The target was a bacterial 4-oxalocrotonate tautomerase domain-containing protein.

Target sequence: MPLTKISLAKGKDKDFLEKLKKEVLSSIIDVLNLPDDDKNIFLMEYERDFFEMKEPYKYLIEISMFSGRTNNTKKILFSKIVERLNNALNIEKESIFIFINEQPLENWGVRGGKSAKDINLDFKVNV

Starting minibinder sequence: SDRDRALRQRYLESAERYMQSARKIVAQLRAAREELANAGGEDRERIKQTIDDLQDNLAAALIEYRMDMGEAAALS

Modelled complex:
């Protein structure tokens, strides 16, 4: 159930923006072993005067997810995203700023407004 | 009602997708644990890290599965 926001300055065509969204989403799905339809991603373009990042950053990627992923999983996710964006779109790896926002279950209102912490976890799972 | 039946079915389908992801992770865990049993030196630490990573991804998938199944049961 990760939530992803991509922020950049205006100036890219629709094909570029669709590929950018697709590659970031695919990286998240692959690294976190999510179902292919676990898609919570949106993209926001700013007027150039209203989008400023320290050089050489051009792209902000914010990913909110459940707490508890390892530091190594996060490292793999950072690397996968920048590699795929470089390979698919020629985006310079150094231009990508990635921020992970981990939150405990009590901060997630899901399934019709239920707290993820309060959901009954007594179902037996056979794996 | 038709609305409740449709919503219940969506939760069951979502739950099945998370269970399929969990099964893939379990298969990866079994393979990693077998690899660890045969590994020495520096490979052991890499494999242990992979196991830890997979365990956390599995935990997240099972949380999602249980949330979906709980909602489906409430609509039955």
């Amino acid at each position: 159930m990760p939530l992803t926001k991509i922020s950049l300055a205006k100036g890219k065509d629709k094909d570029f923006l669709e590929k950018l969204k697709k590659e970031v989403l695919s990286s998240i799905i692959d690294v976190l072993n999510l179902p292919d339809d676990d898609k919570n991603i949106f993209l926001m373009e700013y007027e150039r005067d209203f989008f400023e990042m320290k050089e050489p950053y051009k792209y902000l990627i914010e990913i909110s997810m459940f707490s508890g992923r390892t530091n190594n999983t996060k490292k793999i996710l950072f690397s996968k995203i920048v590699e795929r964006l470089n390979n698919a779109l020629n985006i310079e790896k150094e231009s990508i700023f990635i921020f992970i926002n981990e939150q405990p279950l009590e901060n997630w209102g899901v399934r019709g407004g239920k707290s993820a912490k309060d959901i009954n976890l007594d179902f037996k799972v056979n794996v | 009602s038709d609305r409740d039946r449709a919503l219940r079915q969506r939760y069951l389908e979502s739950a099945e997708r998370y269970m399929q992801s969990a099964r893939k992770i379990v298969a990866q865990l079994r393979a990693a644990r077998e690899e660890l049993a045969n590994a020495g030196g520096e490979d052991r630490e890499r494999i242990k890290q992979t196991i830890d990573d997979l365990q956390d991804n599995l935990a997240a998938a099972l949380i999602e599965y249980r949330m979906d199944m709980g909602e489906a049961a409430a609509l039955s």

Every structure and binding effect described here was computed, so each is a presumably sensible estimate and none is a measurement.

The first candidate carried E71S in the binder's second helix, where Glu71 lay against the target's Arg111 and formed a salt bridge with its Lys114. The predicted effect was neutral, and the starting sequence remained the working design. Serine still reached Arg111 but let go of Lys114, suggesting that this salt bridge contributed little.

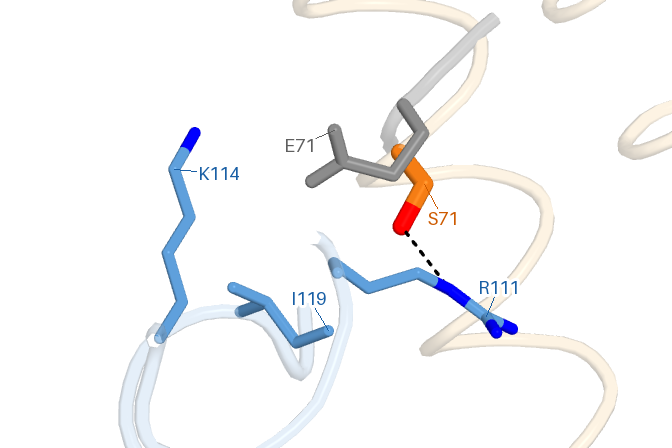
E71S, with the old side chain in gray, the new one in orange, and target residues Arg111, Lys114 and Ile119 in blue. In every panel, a dashed line is a polar contact in that particular model; the description keeps to bonds found in a majority of the models.

A60E and R66P came together in the same helix, where Ala60 had grazed the target's Arg69 and Arg66 had rested on its Val125. The result was a large predicted loss, and the pair was dropped. No reliable binding arrangement emerged. Proline lacks the backbone hydrogen bond donor that a helix needs and may have distorted it, although the larger, charged glutamate could also have been responsible.

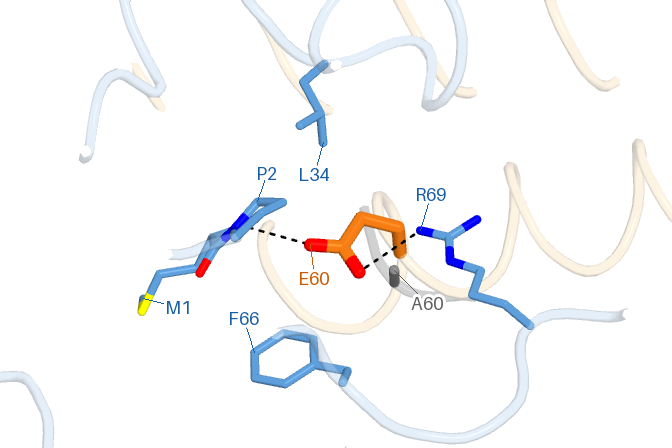
A60E, shown with target residues including Leu34, Phe66 and Arg69.

M67I changed a second-helix methionine that touched the target's Phe66, Arg111, Ala116 and Ile119. The substitution was predicted to be harmless but offered no advantage, so methionine stayed. Isoleucine kept only the Ile119 contact, and several other binder residues lost their hold on Arg111. The contacts did not explain why this cost so little.

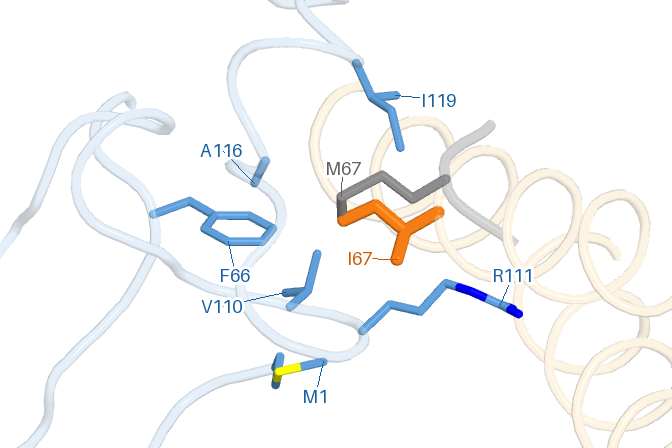
M67I among target residues including Phe66, Arg111, Ala116 and Ile119.

D56H replaced a second-helix aspartate lying against Gly68 and Arg69 in a target loop. It was predicted to boost binding and entered the working design. Histidine leaned on the target's Thr70 instead, while the binder's Glu64 lost its salt bridge to target Arg111. A largely neutral ring may have suited this loop better than a small carboxylate, which is costly to strip of water.

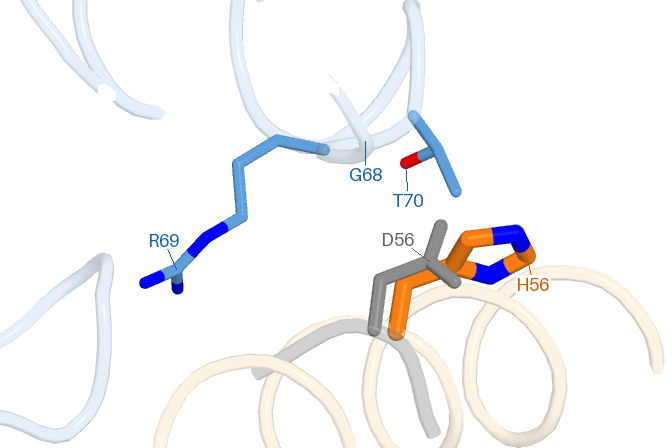
D56H beside the target's Gly68, Arg69 and Thr70.

In the first helix, Y18R exchanged a tyrosine that touched the target's Pro35 and hydrogen-bonded to its Asp38. This brought a predicted gain, and Arg18 was carried forward. Arginine preserved the proline contact and formed a salt bridge with Asp38, so the benefit plausibly came from placing a positive charge beside an acidic loop.

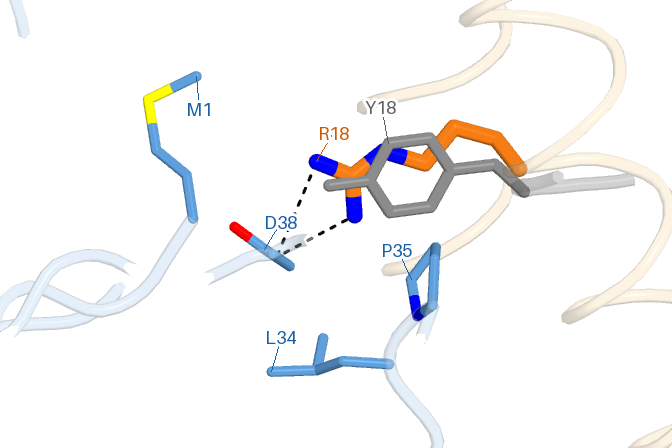
Y18R with target residues Met1, Leu34, Pro35 and Asp38.

The next candidate combined D53L with E71S. Asp53, in the second helix, had hydrogen-bonded to the target's Thr70 and Asn72, and Glu71 had paired with its Lys114. The predicted effect was negative, and neither substitution was kept. Leucine met target Val31, Thr73 and Ile76, but its side chain could not hydrogen-bond, and serine again released Lys114. Since E71S alone had been neutral earlier, suspicion fell on D53L.

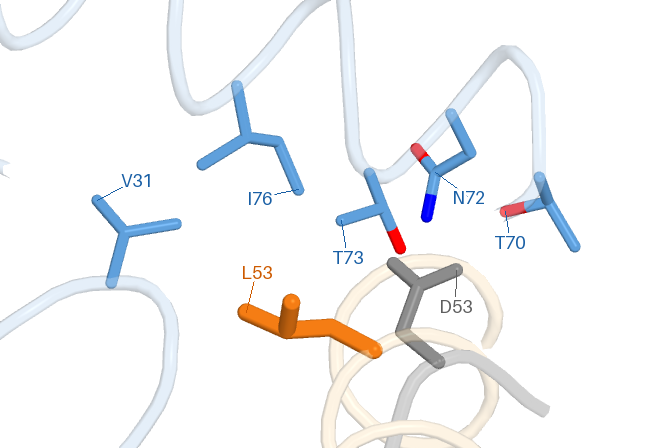
D53L amid the target's Val31, Thr70, Asn72, Thr73 and Ile76.

R18Y and A61V were tried together, removing the arginine paired with target Asp38 and enlarging a second-helix alanine that had no consistent target contact. The combination was predicted to be helpful and became the working design. Tyr18 recovered its hydrogen bond to Asp38, and Val61 brushed the target's Leu32, Asn33 and Leu34. Only valine distinguished this candidate from the earlier D56H design, so it appeared to supply the gain, perhaps by filling a small gap.

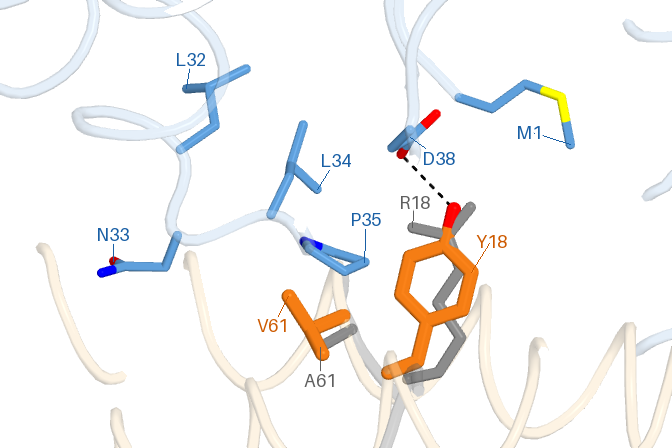
R18Y and A61V near target residues including Leu32, Asn33, Leu34, Pro35 and Asp38.

D53L was then made alone, removing the aspartate that bonded to the target's Thr70 and Asn72. It was predicted to diminish binding sharply, and Asp53 stayed. Leucine touched target Thr73 and Ile76, while the binder's Asn57 and Ala60 stopped resting against target Arg69. The binder's Asp52 picked up a hydrogen bond to Thr70, but this apparently could not replace the original polar anchor.

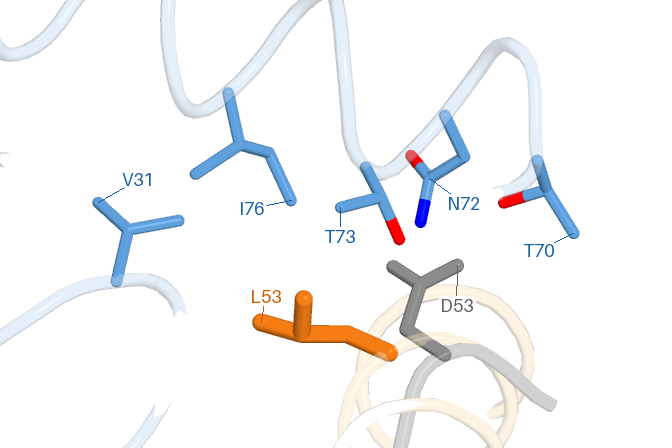
D53L with target residues including Thr70, Asn72, Thr73 and Ile76.

Another candidate joined N57L to I63R in the second helix. Asn57 had hydrogen-bonded to the target's Val31 backbone, Asn33 and Arg69, while Ile63 had sat against its Phe66 and Leu105. A predicted loss followed, and both were discarded. Leu57 retained only a contact with target Leu32, and Arg63 brought a charge to the same nonpolar partners that isoleucine had touched. Either the missing hydrogen bonds or that mismatch could have been the cause.

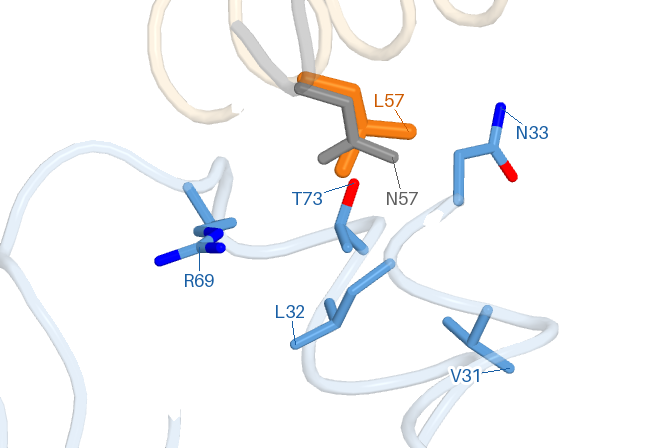
N57L beside target residues including Val31, Leu32, Asn33 and Arg69.

D68T altered a second-helix aspartate that formed a salt bridge with the target's Arg111. Predicted binding was essentially unchanged, and the working design kept Asp68. Threonine hydrogen-bonded to the same arginine, which suggested that a neutral polar partner was enough here.

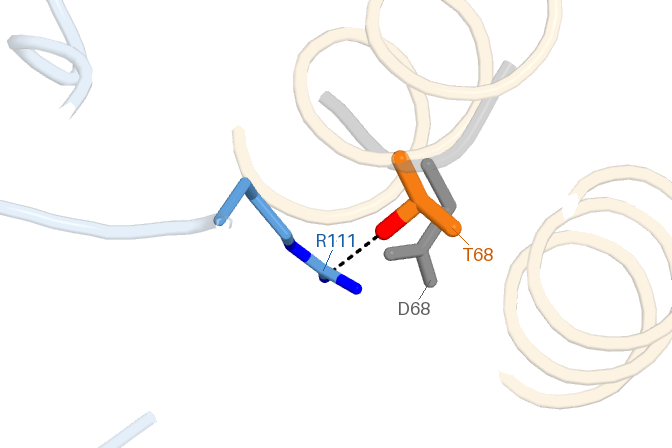
D68T next to the target's Arg111.

R17M and E71Y each replaced a salt-bridging residue. Arg17, in the first helix, had paired with target Asp37, and Glu71 with target Lys114. Together they were predicted to make no appreciable difference and were not adopted. Met17 still touched the target's Pro35, and Tyr71 lay along its Arg111 and Lys114. The charge pairs may have been worth little, as is common when water competes for them.

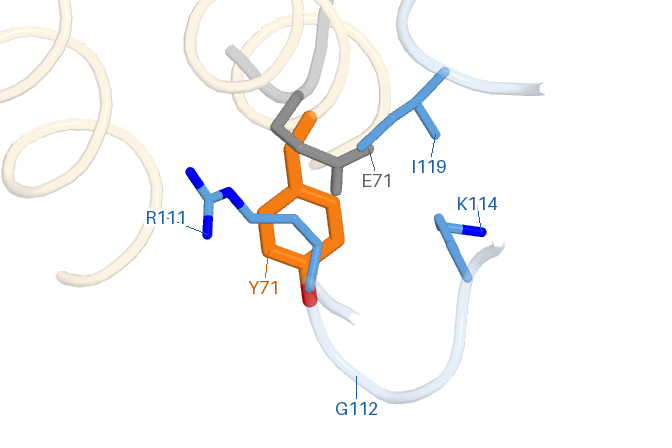
E71Y with target residues Arg111, Gly112, Lys114 and Ile119.

D53L was next paired with G70A. Asp53 had bonded to the target's Thr70 and Asn72, while the binder's Gly70, in the second helix, had scarcely reached target Phe123. The predicted effect was strongly negative, leaving the working design as it was. Alanine made fuller contact with Phe123, and leucine again settled against target Thr73 and Ile76. The resemblance to D53L alone suggested that any benefit from alanine was too small to compensate.

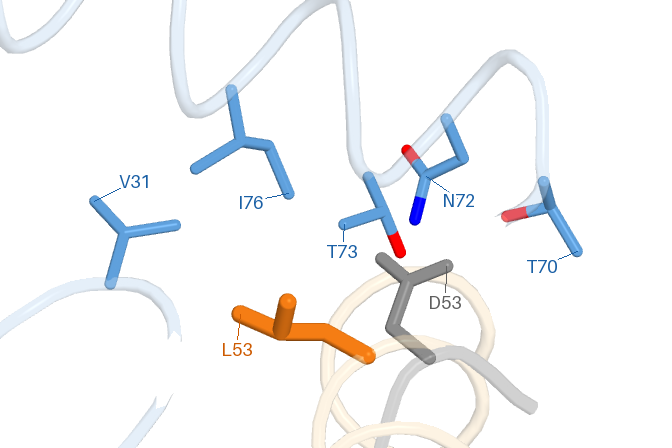
D53L and the surrounding target residues Val31, Thr70, Asn72, Thr73 and Ile76.

E64I replaced a second-helix glutamate that touched the target's Met1 and Phe66, hydrogen-bonded to the Met1 backbone and sat near the similarly charged target Asp38. There was neither a predicted gain nor a loss, so Glu64 remained. Isoleucine still touched Met1 and Phe66. Relief from charge repulsion may have balanced the missing hydrogen bond.

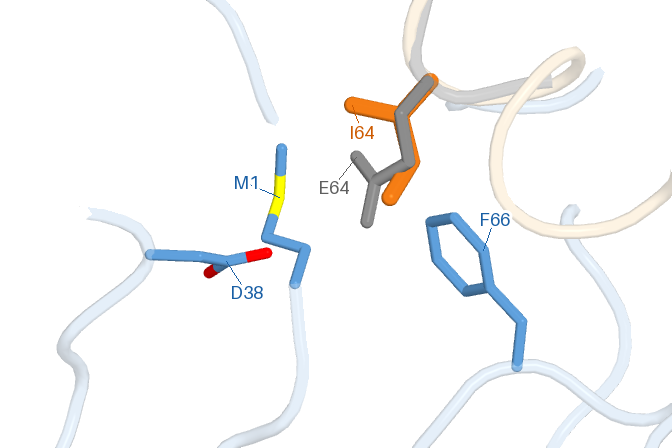
E64I with the target's Met1, Asp38 and Phe66.

I63L was combined with E71S. Ile63 had contacted the target's Phe66 and Leu105, and Glu71 its Arg111 and Lys114. This candidate was predicted to boost binding, and both substitutions joined the working design. Leu63 kept Leu105 and traded Phe66 for target Leu121, while Ser71 touched only Arg111. Given the earlier neutrality of E71S, a better nonpolar fit by leucine seemed the likelier explanation, though I63L was never tried alone.

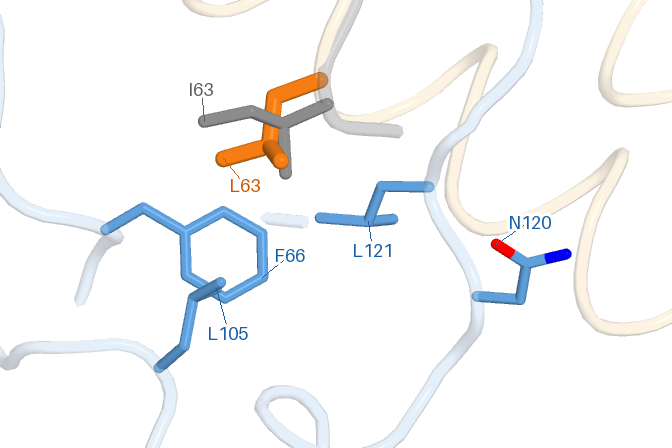
I63L among target residues Phe66, Leu105, Asn120 and Leu121.

N57T and L62W changed the asparagine bonded to the target's Val31, Asn33 and Arg69, along with a second-helix leucine resting on its Val125. The pair was predicted to be very harmful and was set aside. Threonine touched Asn33 and Arg69 without hydrogen-bonding. Tryptophan reached target Val127, which lost contact with the binder's Met19 and Val26. The broken polar network, displacement of the target's tail by a bulky ring, or both could have accounted for the loss.

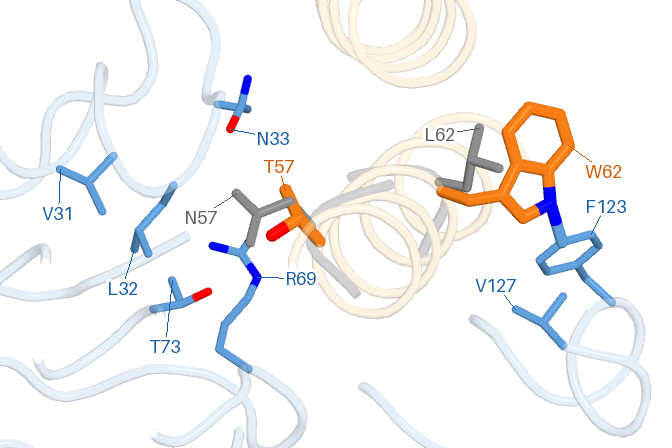
N57T and L62W with target residues including Val31, Asn33, Arg69, Phe123 and Val127.

Q49T and S71Q lay toward opposite ends of the second helix, where Gln49 had touched the target's Asn72 and Ser71 its Arg111. They were predicted to diminish binding and were not retained. Thr49 still met Asn72, and Gln71 added a hydrogen bond to target Lys114. However, the binder's Tyr65 and Arg66 lost contact with target Val125. A looser grip on the tail may have mattered, but neither substitution could be singled out.

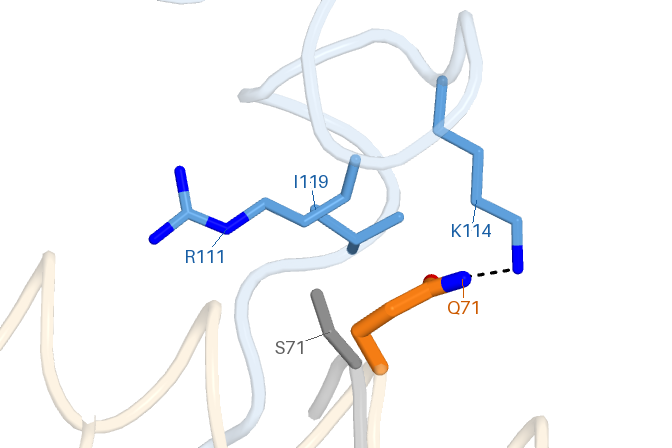
S71Q beside the target's Arg111, Lys114 and Ile119.

D53L was also tried alone in the updated working design, where Asp53 still hydrogen-bonded to the target's Thr70 and Asn72. The outcome was a predicted loss, and aspartate was kept. Leucine lay against target Thr73 and Ile76, and the binder's Asp52 took over bonding to both Thr70 and Asn72. Binder Asn57 and Ala60 no longer pressed against target Arg69, hinting that the substitute bonds came with a poorer seating of the helix.

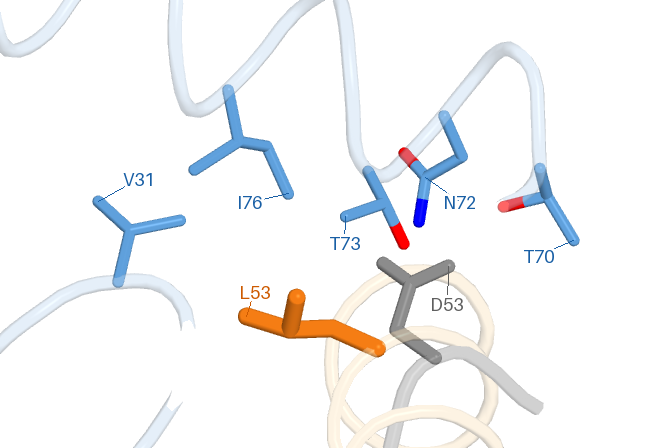
D53L near target residues including Thr70, Asn72, Thr73 and Ile76.

H56D put the starting aspartate in place of the histidine that leaned on the target's Thr70. The predicted loss was large, so His56 stayed. Aspartate returned to target Gly68 and Arg69, while the binder's Met19 and Val26 parted from target Val127. Together with the earlier forward substitution, this implied that the loop preferred the ring, even with an arginine nearby to attract an acid.

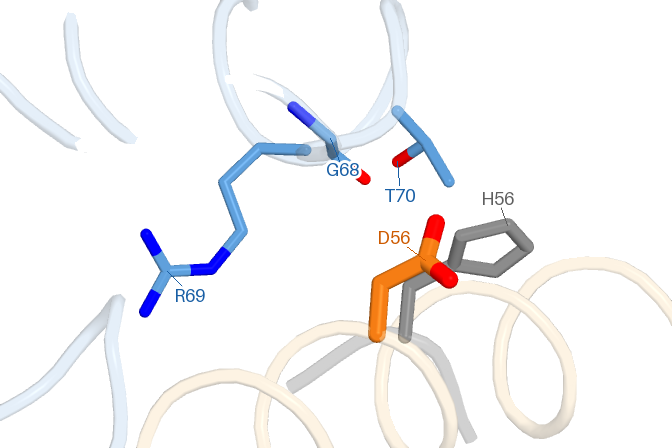
H56D alongside target residues Gly68, Arg69 and Thr70.

L54S and R66W were made together in the second helix. Leu54 had only skimmed the target's Asn33, whereas Arg66 had lain against its Leu121 and Val125 and hydrogen-bonded to its Phe123 backbone. The predicted effect was severely negative, and both were rejected. The complex could not be modelled reliably, leaving no new contacts to interpret. Serine may have destabilized the binder's helix, or tryptophan may have fitted poorly against the tail.

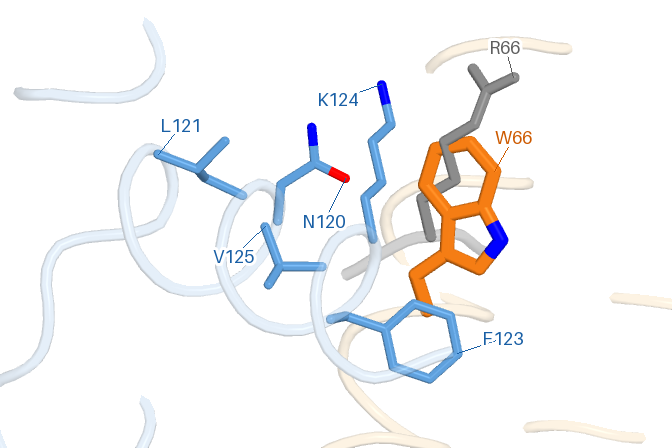
R66W with target residues including Leu121, Phe123 and Val125.

The best design overall was therefore the one carrying D56H, A61V, I63L and E71S, with a confidently modelled interface and a large predicted gain over the start.

Final sequence: SDRDRALRQRYLESAERYMQSARKIVAQLRAAREELANAGGEDRERIKQTIDDLQHNLAAVLLEYRMDMGSAAALS

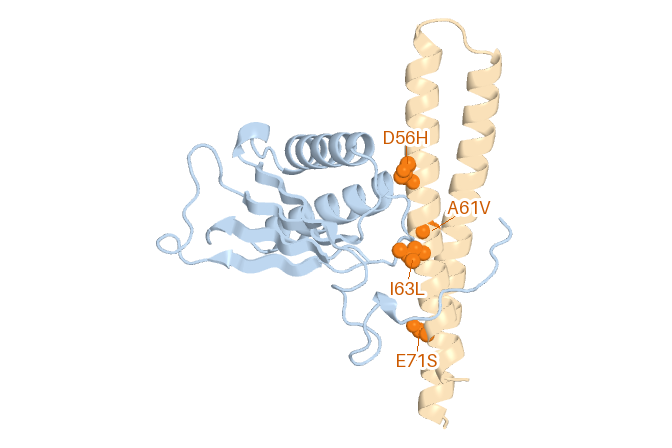
The whole final complex, with the target in pale blue, the binder in pale orange, and side chains that differ from the start as orange spheres.

The predictions favored a binder whose second helix offered precise polar contacts followed by well-fitted nonpolar ones. The clearest preferences were for Asp53, hydrogen-bonding to the target's Thr70 and Asn72, and His56, resting on that same threonine. Valine was favored at binder position 61, beside target Leu32 to Leu34. Paired substitutions gave more tentative support to Asn57 for its hydrogen bonds, Leu63 against target Leu105 and Leu121, and Leu62 and Arg66 along the target's tail. In the first helix, position 18 supplied a polar partner for target Asp38. Arginine outdid tyrosine there in a direct comparison but was never combined with Val61.

Binder positions 17, 64, 67, 68 and 71 each tolerated a change, and several salt bridges appeared dispensable. The predictions argued against leucine at 53 and aspartate at 56. With less certainty about the individual culprit, they also disfavored removing the hydrogen bonds at 57, placing serine at 54, adding charge at 60 or 63, and introducing proline at 66 or tryptophan at 62 or 66.